Changing an antibody Fv against a DUF6310 domain-containing protein

The target is a DUF6310 domain-containing protein from Cystobacterineae: MNGKNFDALQLATRTLWEVKTDNFDTYSPFLRKQAVENQLPGLLYERELARACGFDFKVGVRSAAHKAALIARDDSLDVVVMDWC

The starting Fv, numbered sequentially along each chain: VH: EVQLVESGGGLVQPGGSLRLSCVASGLTFDSYALSWVRQAPGKGLEWVSAIIISGGSTYYSDSVKGRFTISRDSSMNTLYLQMDSLRVEDTAVYFCARERLIPRPSRQGIGRFFDYWGQGTLVTVSS VL: QSVVTQPPSVSAAPGQKVTISCSGGSFNIGKYAVSWYQQLPGTAPKLLIYDNNKRPSGIPDRFSGSKSGTSATLDITGLQTGDEADYYCGTRDDNSVGLVFGGGTKLTVL

Co-folded model of the target and the binder:
Amino acid sequence: MNGKNFDALQLATRTLWEVKTDNFDTYSPFLRKQAVENQLPGLLYERELARACGFDFKVGVRSAAHKAALIARDDSLDVVVMDWC
Amino acid sequence: EVQLVESGGGLVQPGGSLRLSCVASGLTFDSYALSWVRQAPGKGLEWVSAIIISGGSTYYSDSVKGRFTISRDSSMNTLYLQMDSLRVEDTAVYFCARERLIPRPSRQGIGRFFDYWGQGTLVTVSS
Amino acid sequence: QSVVTQPPSVSAAPGQKVTISCSGGSFNIGKYAVSWYQQLPGTAPKLLIYDNNKRPSGIPDRFSGSKSGTSATLDITGLQTGDEADYYCGTRDDNSVGLVFGGGTKLTVL
């Protein structure tokens, strides 16, 4: 799956996507920490709501650094770096 | 018919405690979240807390985290909000509401909304 | 203040059309669906519109919603005195867990 428009529901696979479009690599270390702290509770809530409705849940991000920062806080999230050409 | 009925509101002093109840009927309990949403007098709506019914995980707004506790009983038809360390700014009508997640095609995003609301119960925090 | 904003009031005569706006940004309305709620005086909110433009059963088609960019609108046509209420938009924001609501718009039917 290409990650270009991952705000959308993936009906064929019963997977809901949450796409974060942050230019995370441009953030200072302080802003990186704050961004992840702000984002994580809402992602966890939406994952559990999606699971309650019978969907898997994935988070799309633009960079490996963003993925690593999210997973460092909660390694149970399914985070995918979106390939852009 | 879906019904959500709140109770337990009243007058309490700052620093006090109160427990709200929401009795739910006509809902399947495995497929959604129940939330508390409050409305201060003359003000708008503010999400307060939610519980995912199937897994029991709980969530709080920053304004109430550490002071409020959402829970449900073992019968799975009653939701509670335990409110401790109450402040004047917690004065509001407290509504119980059901949140739904609607599946959408991959290009249309995710729909979240509150489809059923109770009548509300008034909490007044004043000296 | 609210991350999404609404005009504080609108008014129109019976039978006319009114439009209520909900303005946000790229971390909320720009990528998440909008819902609309009607709150009649002294009552609880009621869902009017979900998923930007869909009506639950029992909501007449004179209520319609749309979204473009970082803004959403609620249109009410054939205005009736019973439509006098507060109207709220709600949406997801990247930095919150629960839905965030606009500040509300009071509709007066003159």

All structures and outcomes here are computed predictions, and none has been confirmed by experiment.

With light-chain R92Y/V97H, would the antibody hold the target more firmly? No, it is predicted to hold far less firmly than its parent, the starting Fv. Light-chain Arg92 forms salt bridges with target Glu18 and Glu46, which tyrosine cannot do, and histidine is bulkier and more polar than the Val97 lying against target Pro41, Gly42 and Tyr45. Either change could be responsible, since the mutant cannot be placed reliably.

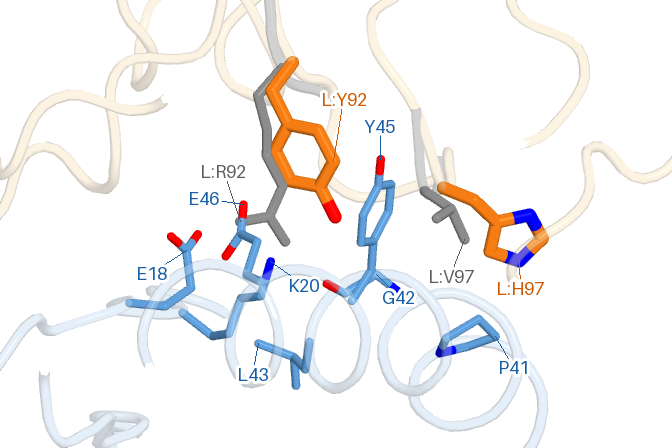
Light-chain R92Y/V97H near target Glu18, Pro41, Tyr45 and Glu46, with old side chains gray, new ones orange and target residues blue. In every panel, a dashed line is a polar contact in that particular model; the text goes by what most predictions agree on, which may be fewer bonds.

How would you characterise heavy-chain P103V with light-chain N95G? Predicted binding is about unchanged, so the parent stays. Heavy-chain Val103 keeps proline's contact with target Phe55 and adds Cys53, while light-chain Gly95 gives up most of the contact with target Asn38. Small gains and losses may cancel.

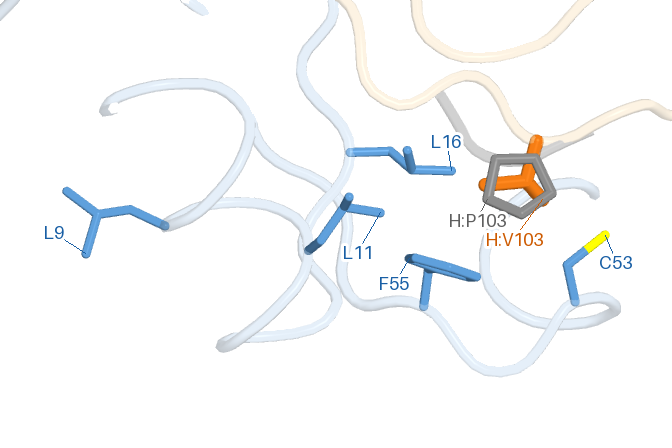
Heavy-chain P103V near target Leu16, Cys53 and Phe55.

How would heavy-chain D30G/S57N alter engagement with the target? Modelled engagement stays much the same. Heavy-chain position 30 only grazes target Ala52 either way. The longer Asn57 settles against target Glu48, but heavy-chain Tyr59 loses target Leu44, and there is no net benefit to keep.

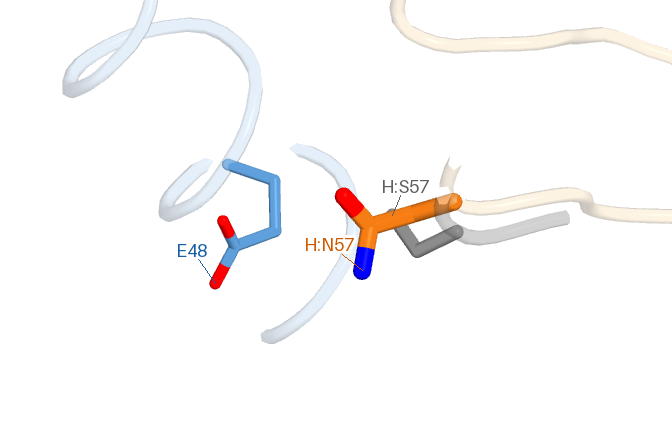
Heavy-chain S57N beside target Glu48.

Does heavy-chain I52R with light-chain V97E make a better binder? No, a far worse one is predicted, with no dependable binding position. Heavy-chain Ile52 lies against target Tyr45, Glu48 and Leu49, and light-chain Val97 also meets that tyrosine. Putting charges on this largely nonpolar helix face probably forces them to shed water without enough compensation.

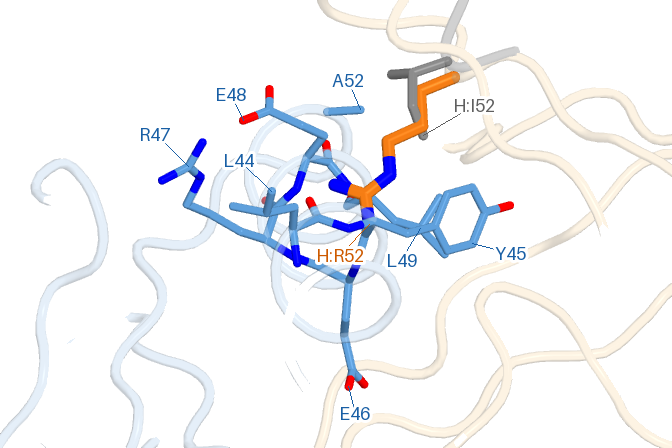
Heavy-chain I52R laid onto the parent's pose, near target Tyr45, Glu48 and Leu49.

Should we expect heavy-chain L101I with light-chain K31R to boost binding? No, expect little difference. Heavy-chain Ile101 keeps target Leu49 but lets go of Leu16 and Cys53. Light-chain Arg31 trades a hydrogen bond to the target's Val19 backbone for a salt bridge with Asp22, perhaps offset by the nearby positive charge of target Lys20.

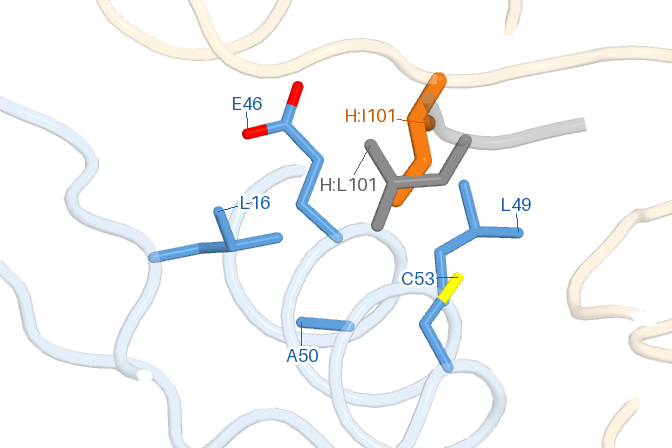
Heavy-chain L101I near target Leu16, Leu49 and Cys53.

Is heavy-chain R104N with light-chain K31R favourable for binding? It is predicted to be neutral. Heavy-chain Arg104 only brushes target Gln10, so shortening it sacrifices little contact. Light-chain Arg31 again pairs with target Asp22 and now hydrogen-bonds to Thr21, but remains close to Lys20. The starting Fv is still the parent.

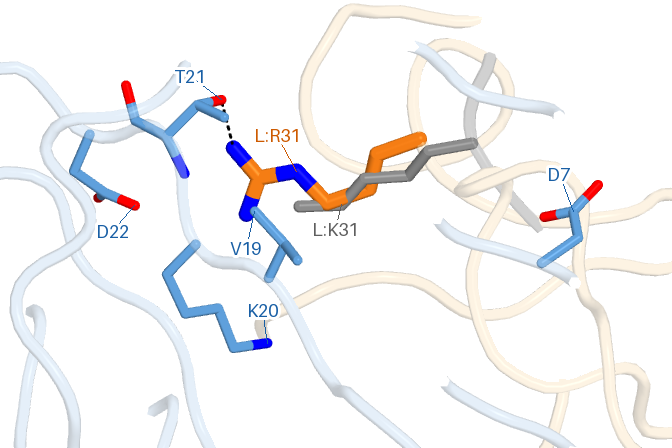
Light-chain K31R near target Lys20, Thr21 and Asp22.

Would heavy-chain L101I/S106Y give a firmer hold? Yes, a firmer hold is predicted, and this mutant becomes the parent. Heavy-chain Ser106 scarcely reaches target Asp7 and Gln10, whereas Tyr106 lies against target Phe6, Trp17 and Met82, and its backbone hydrogen-bonds to Asp7. Heavy-chain Ile101 keeps target Leu49 and Cys53 but loses Leu16. An aromatic ring covering a nonpolar patch is the likelier explanation, although neither change is tested alone.

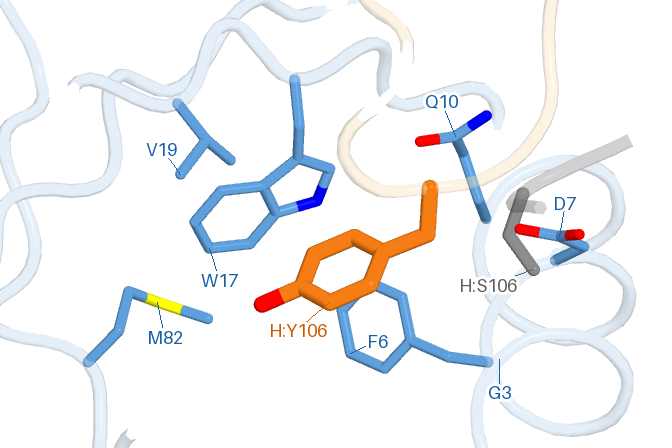
Heavy-chain S106Y near target Phe6, Asp7, Trp17 and Met82.

What is the binding outcome of heavy-chain S54A/Y106K? Computed binding is about the same, and the parent keeps its tyrosine. Neither new residue holds a steady target contact, but heavy-chain Arg107 now rests on target Trp17, and heavy-chain Gly109 hydrogen-bonds to it backbone to backbone. The loop may be compensating, so the ring appears replaceable.

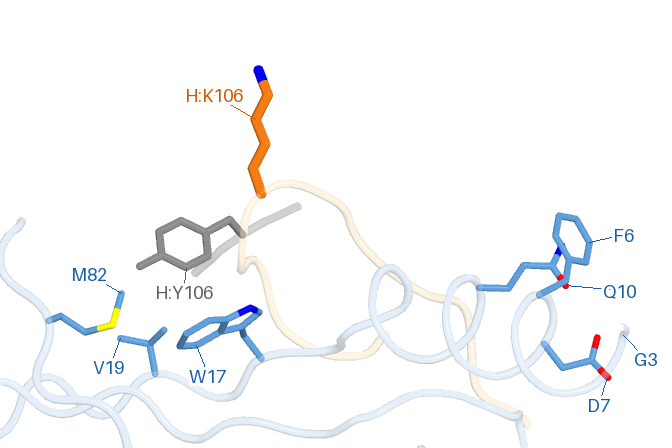
Heavy-chain Y106K near target Phe6, Trp17 and Met82.

What does heavy-chain F29S with light-chain Y32R do to engagement? It strengthens predicted engagement, and both changes pass into the parent. Light-chain Tyr32 hydrogen-bonds to target Glu18, and arginine turns this into a salt bridge, despite lying near target Lys20. Heavy-chain position 29 has no lasting target contact before or after. The charge pair is the plausible cause, though an indirect effect of F29S remains possible.

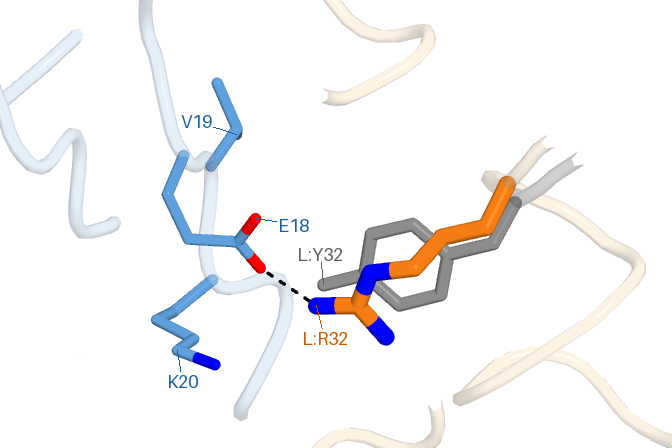
Light-chain Y32R near target Glu18, Val19 and Lys20.

Does heavy-chain D30S/S31A improve the binder? No, it is predicted to be no different. Heavy-chain Ala31 gains contact with target Cys53, while neighbouring heavy-chain Tyr32 loses target Ala52 and Cys53. Contacts at this edge seem merely to be redistributed.

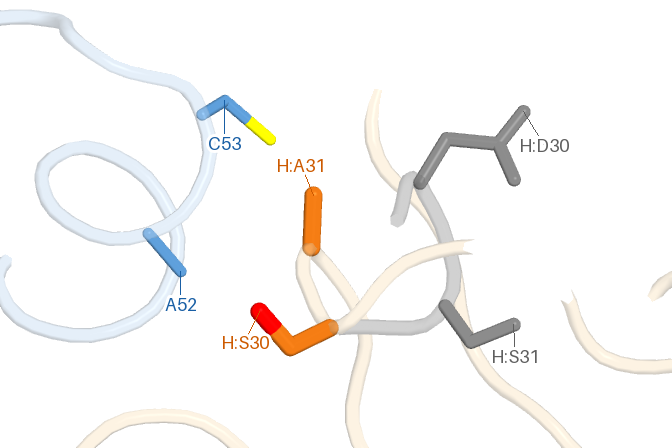
Heavy-chain D30S/S31A near target Ala52 and Cys53, with the parent laid onto the mutant's pose.

Is a boost likely from heavy-chain R112Y with light-chain R92K? No, expect a decline. Both parent arginines form salt bridges with target Glu46. Heavy-chain Tyr112 offers it a hydrogen bond instead, and light-chain Lys92, though still positive, bridges to neither target Glu46 nor Glu18. Light-chain Lys31 and Arg32 pick up new bridges to these acids, apparently not enough. Arginine's reach and broad charged tip may matter at one or both sites.

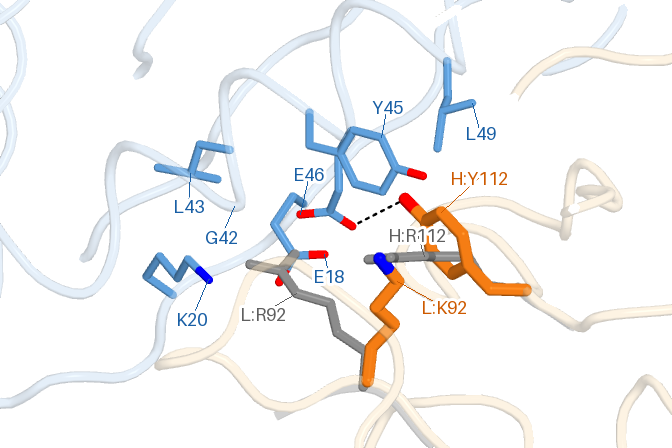
Light-chain R92K and heavy-chain R112Y near target Glu18, Tyr45, Glu46 and Leu49.

Could heavy-chain Y106N with light-chain V97F be favourable? No, the prediction is strongly unfavourable. Heavy-chain Asn106 touches target Asp7 but leaves the Phe6, Trp17 and Met82 patch. Light-chain Phe97 meets the same target residues as valine, so its contacts reveal no fault. Since lysine is tolerated at heavy-chain 106, losing the ring is an incomplete explanation, and the bulk of phenylalanine against the helix may contribute.

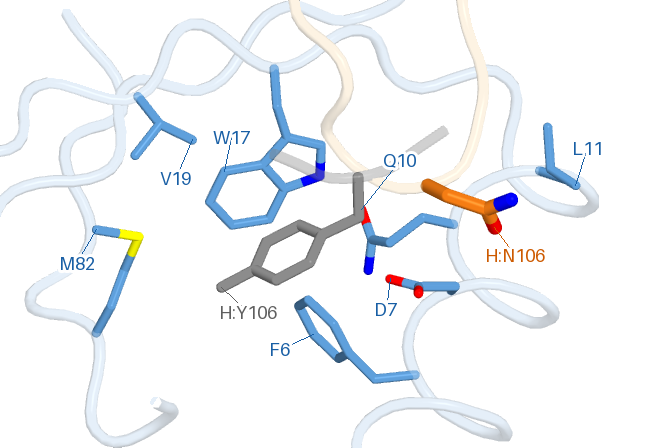
Heavy-chain Y106N near target Phe6, Asp7, Trp17 and Met82.

With heavy-chain A50L and light-chain D94E, would the antibody grip more firmly? No, the predicted grip is far weaker, and no trustworthy complex emerges. Heavy-chain Ala50 sits against target Tyr45, where leucine may not fit. Light-chain Asp94 pairs with target Lys20 but lies near Glu18 and Asp22, so a longer acid might meet more repulsion. Both explanations are conjecture.

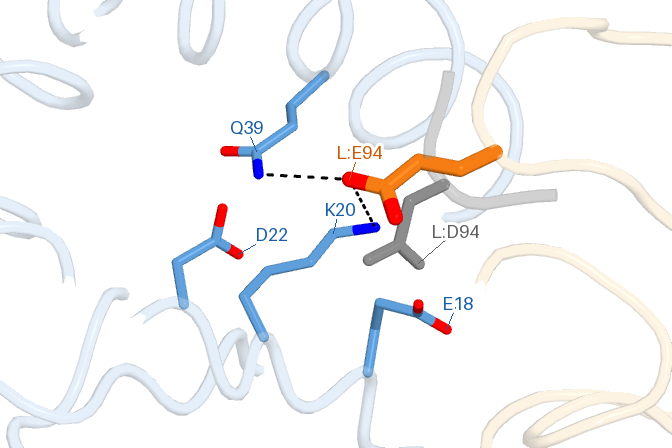
Light-chain D94E near target Glu18, Lys20 and Asp22.

How would you describe binding after heavy-chain S54K/G109Y? It is predicted to be severely impaired, leaving the binding position uncertain. Heavy-chain Ser54 and Gly109 only skim target Ala52 and Trp17 respectively, so lost contacts do not explain this. The larger side chains may lack room, or the loop may need glycine's flexibility.

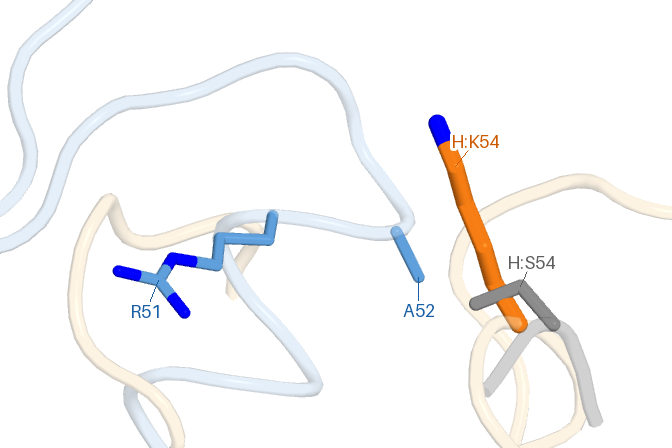
Heavy-chain S54K laid onto the parent's pose, near target Arg51 and Ala52.

How would heavy-chain F113Y with light-chain D94G affect engagement? Modelled engagement strengthens, and this mutant becomes the parent. Light-chain Gly94 gives up the salt bridge to target Lys20 but removes a negative charge near target Glu18 and Asp22. Light-chain Lys31 now pairs with target Glu18, and light-chain Asn95 hydrogen-bonds to target Lys20. Relief of repulsion is a reasonable reading, though heavy-chain Tyr113, which like phenylalanine makes no steady target contact, could help indirectly.

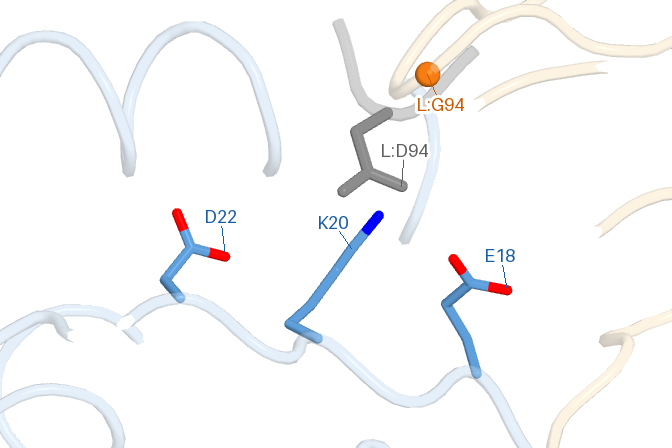
Light-chain D94G near target Glu18, Lys20 and Asp22.

Does heavy-chain S31A with light-chain S96A make a better binder? No, the prediction is about level. Heavy-chain Ala31 keeps target Cys53 but, lacking a hydroxyl, loses the hydrogen bond to the target's Ala52 backbone, which seems to be worth little. Light-chain position 96 hardly meets target Gly42 in either form.

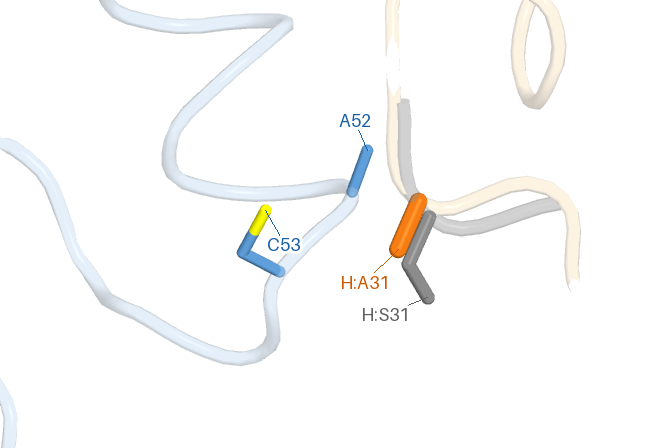
Heavy-chain S31A beside target Ala52 and Cys53.

Should we expect heavy-chain D30S/S31A to boost binding in this newer parent? No, again expect no real difference. The hydrogen bond to target Ala52 goes while contact with Cys53 persists, and heavy-chain position 30 stays marginal. A bond at the rim may gain little over one to water.

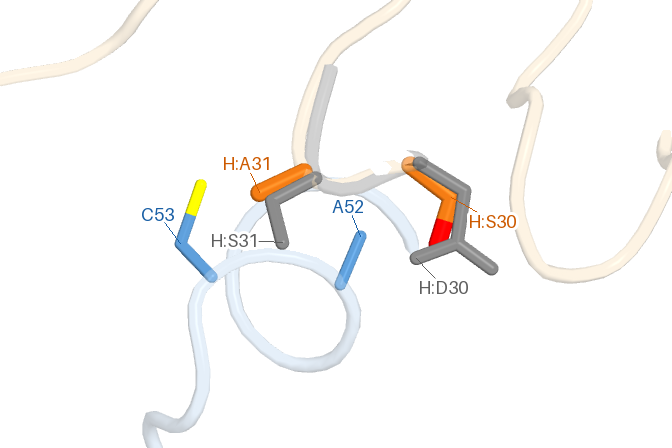
Heavy-chain D30S/S31A beside target Ala52 and Cys53.

Would you call heavy-chain D30S with light-chain S96A favourable? It is computed to be neither favourable nor harmful, and the parent stays. Heavy-chain Ser30 loses a faint contact with target Ala52, and light-chain Ala96 still only grazes target Gly42, so neither position appears to bear much load.

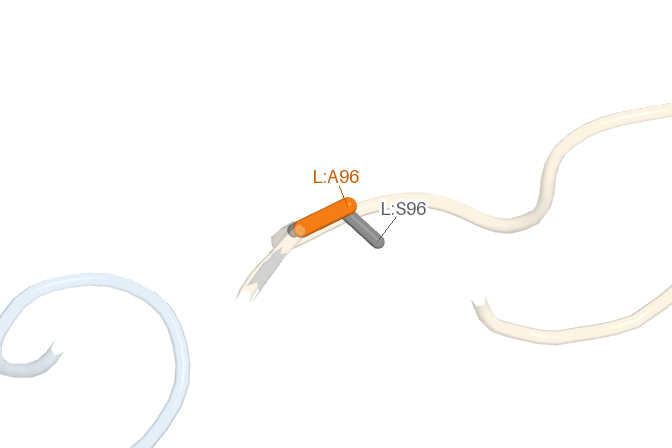
Light-chain S96A, with no target residue close enough to be drawn.

The best design carries heavy-chain F29S/L101I/S106Y/F113Y and light-chain Y32R/D94G. It is predicted to bind far better than the starting Fv, with moderate confidence in its modelled interface.

Its sequence is: VH: EVQLVESGGGLVQPGGSLRLSCVASGLTSDSYALSWVRQAPGKGLEWVSAIIISGGSTYYSDSVKGRFTISRDSSMNTLYLQMDSLRVEDTAVYFCARERIIPRPYRQGIGRYFDYWGQGTLVTVSS VL: QSVVTQPPSVSAAPGQKVTISCSGGSFNIGKRAVSWYQQLPGTAPKLLIYDNNKRPSGIPDRFSGSKSGTSATLDITGLQTGDEADYYCGTRDGNSVGLVFGGGTKLTVL

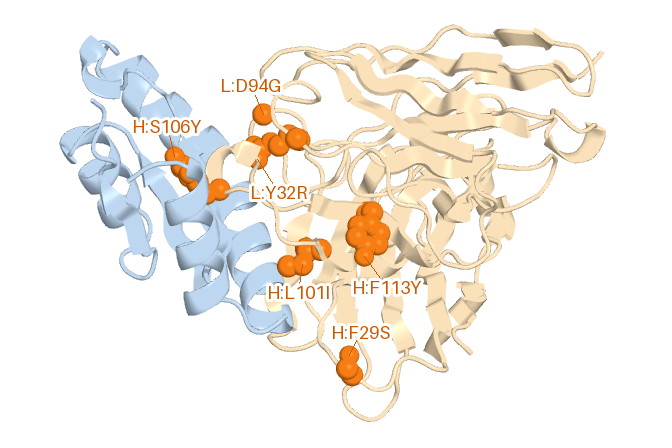
The whole final complex, with the target pale blue, the antibody pale orange and side chains that differ from the start as orange spheres.

The predictions favour a close, mostly nonpolar fit around target Tyr45 and Leu49. Heavy-chain Ala33, Ala50, Ile52, Tyr59 and Ile101 and light-chain Val97 supply it, with heavy-chain Glu99 hydrogen-bonding to the target tyrosine. For target Glu18 and Glu46 they favour positive partners: arginine at light-chain 32 and 92 and heavy-chain 112, lysine at light-chain 31, and glycine in place of the nearby acid at light-chain 94. Tyrosine at heavy-chain 106 suits the target's Phe6, Trp17 and Met82 patch, although a mutant with lysine there does about as well.

They disfavour mutants that add bulk or charge at heavy-chain 50 and 52 or light-chain 97, replace the arginines facing target Glu46, or enlarge heavy-chain 54 and 109 together. Because the changes come in pairs, each preference for a single position remains an inference.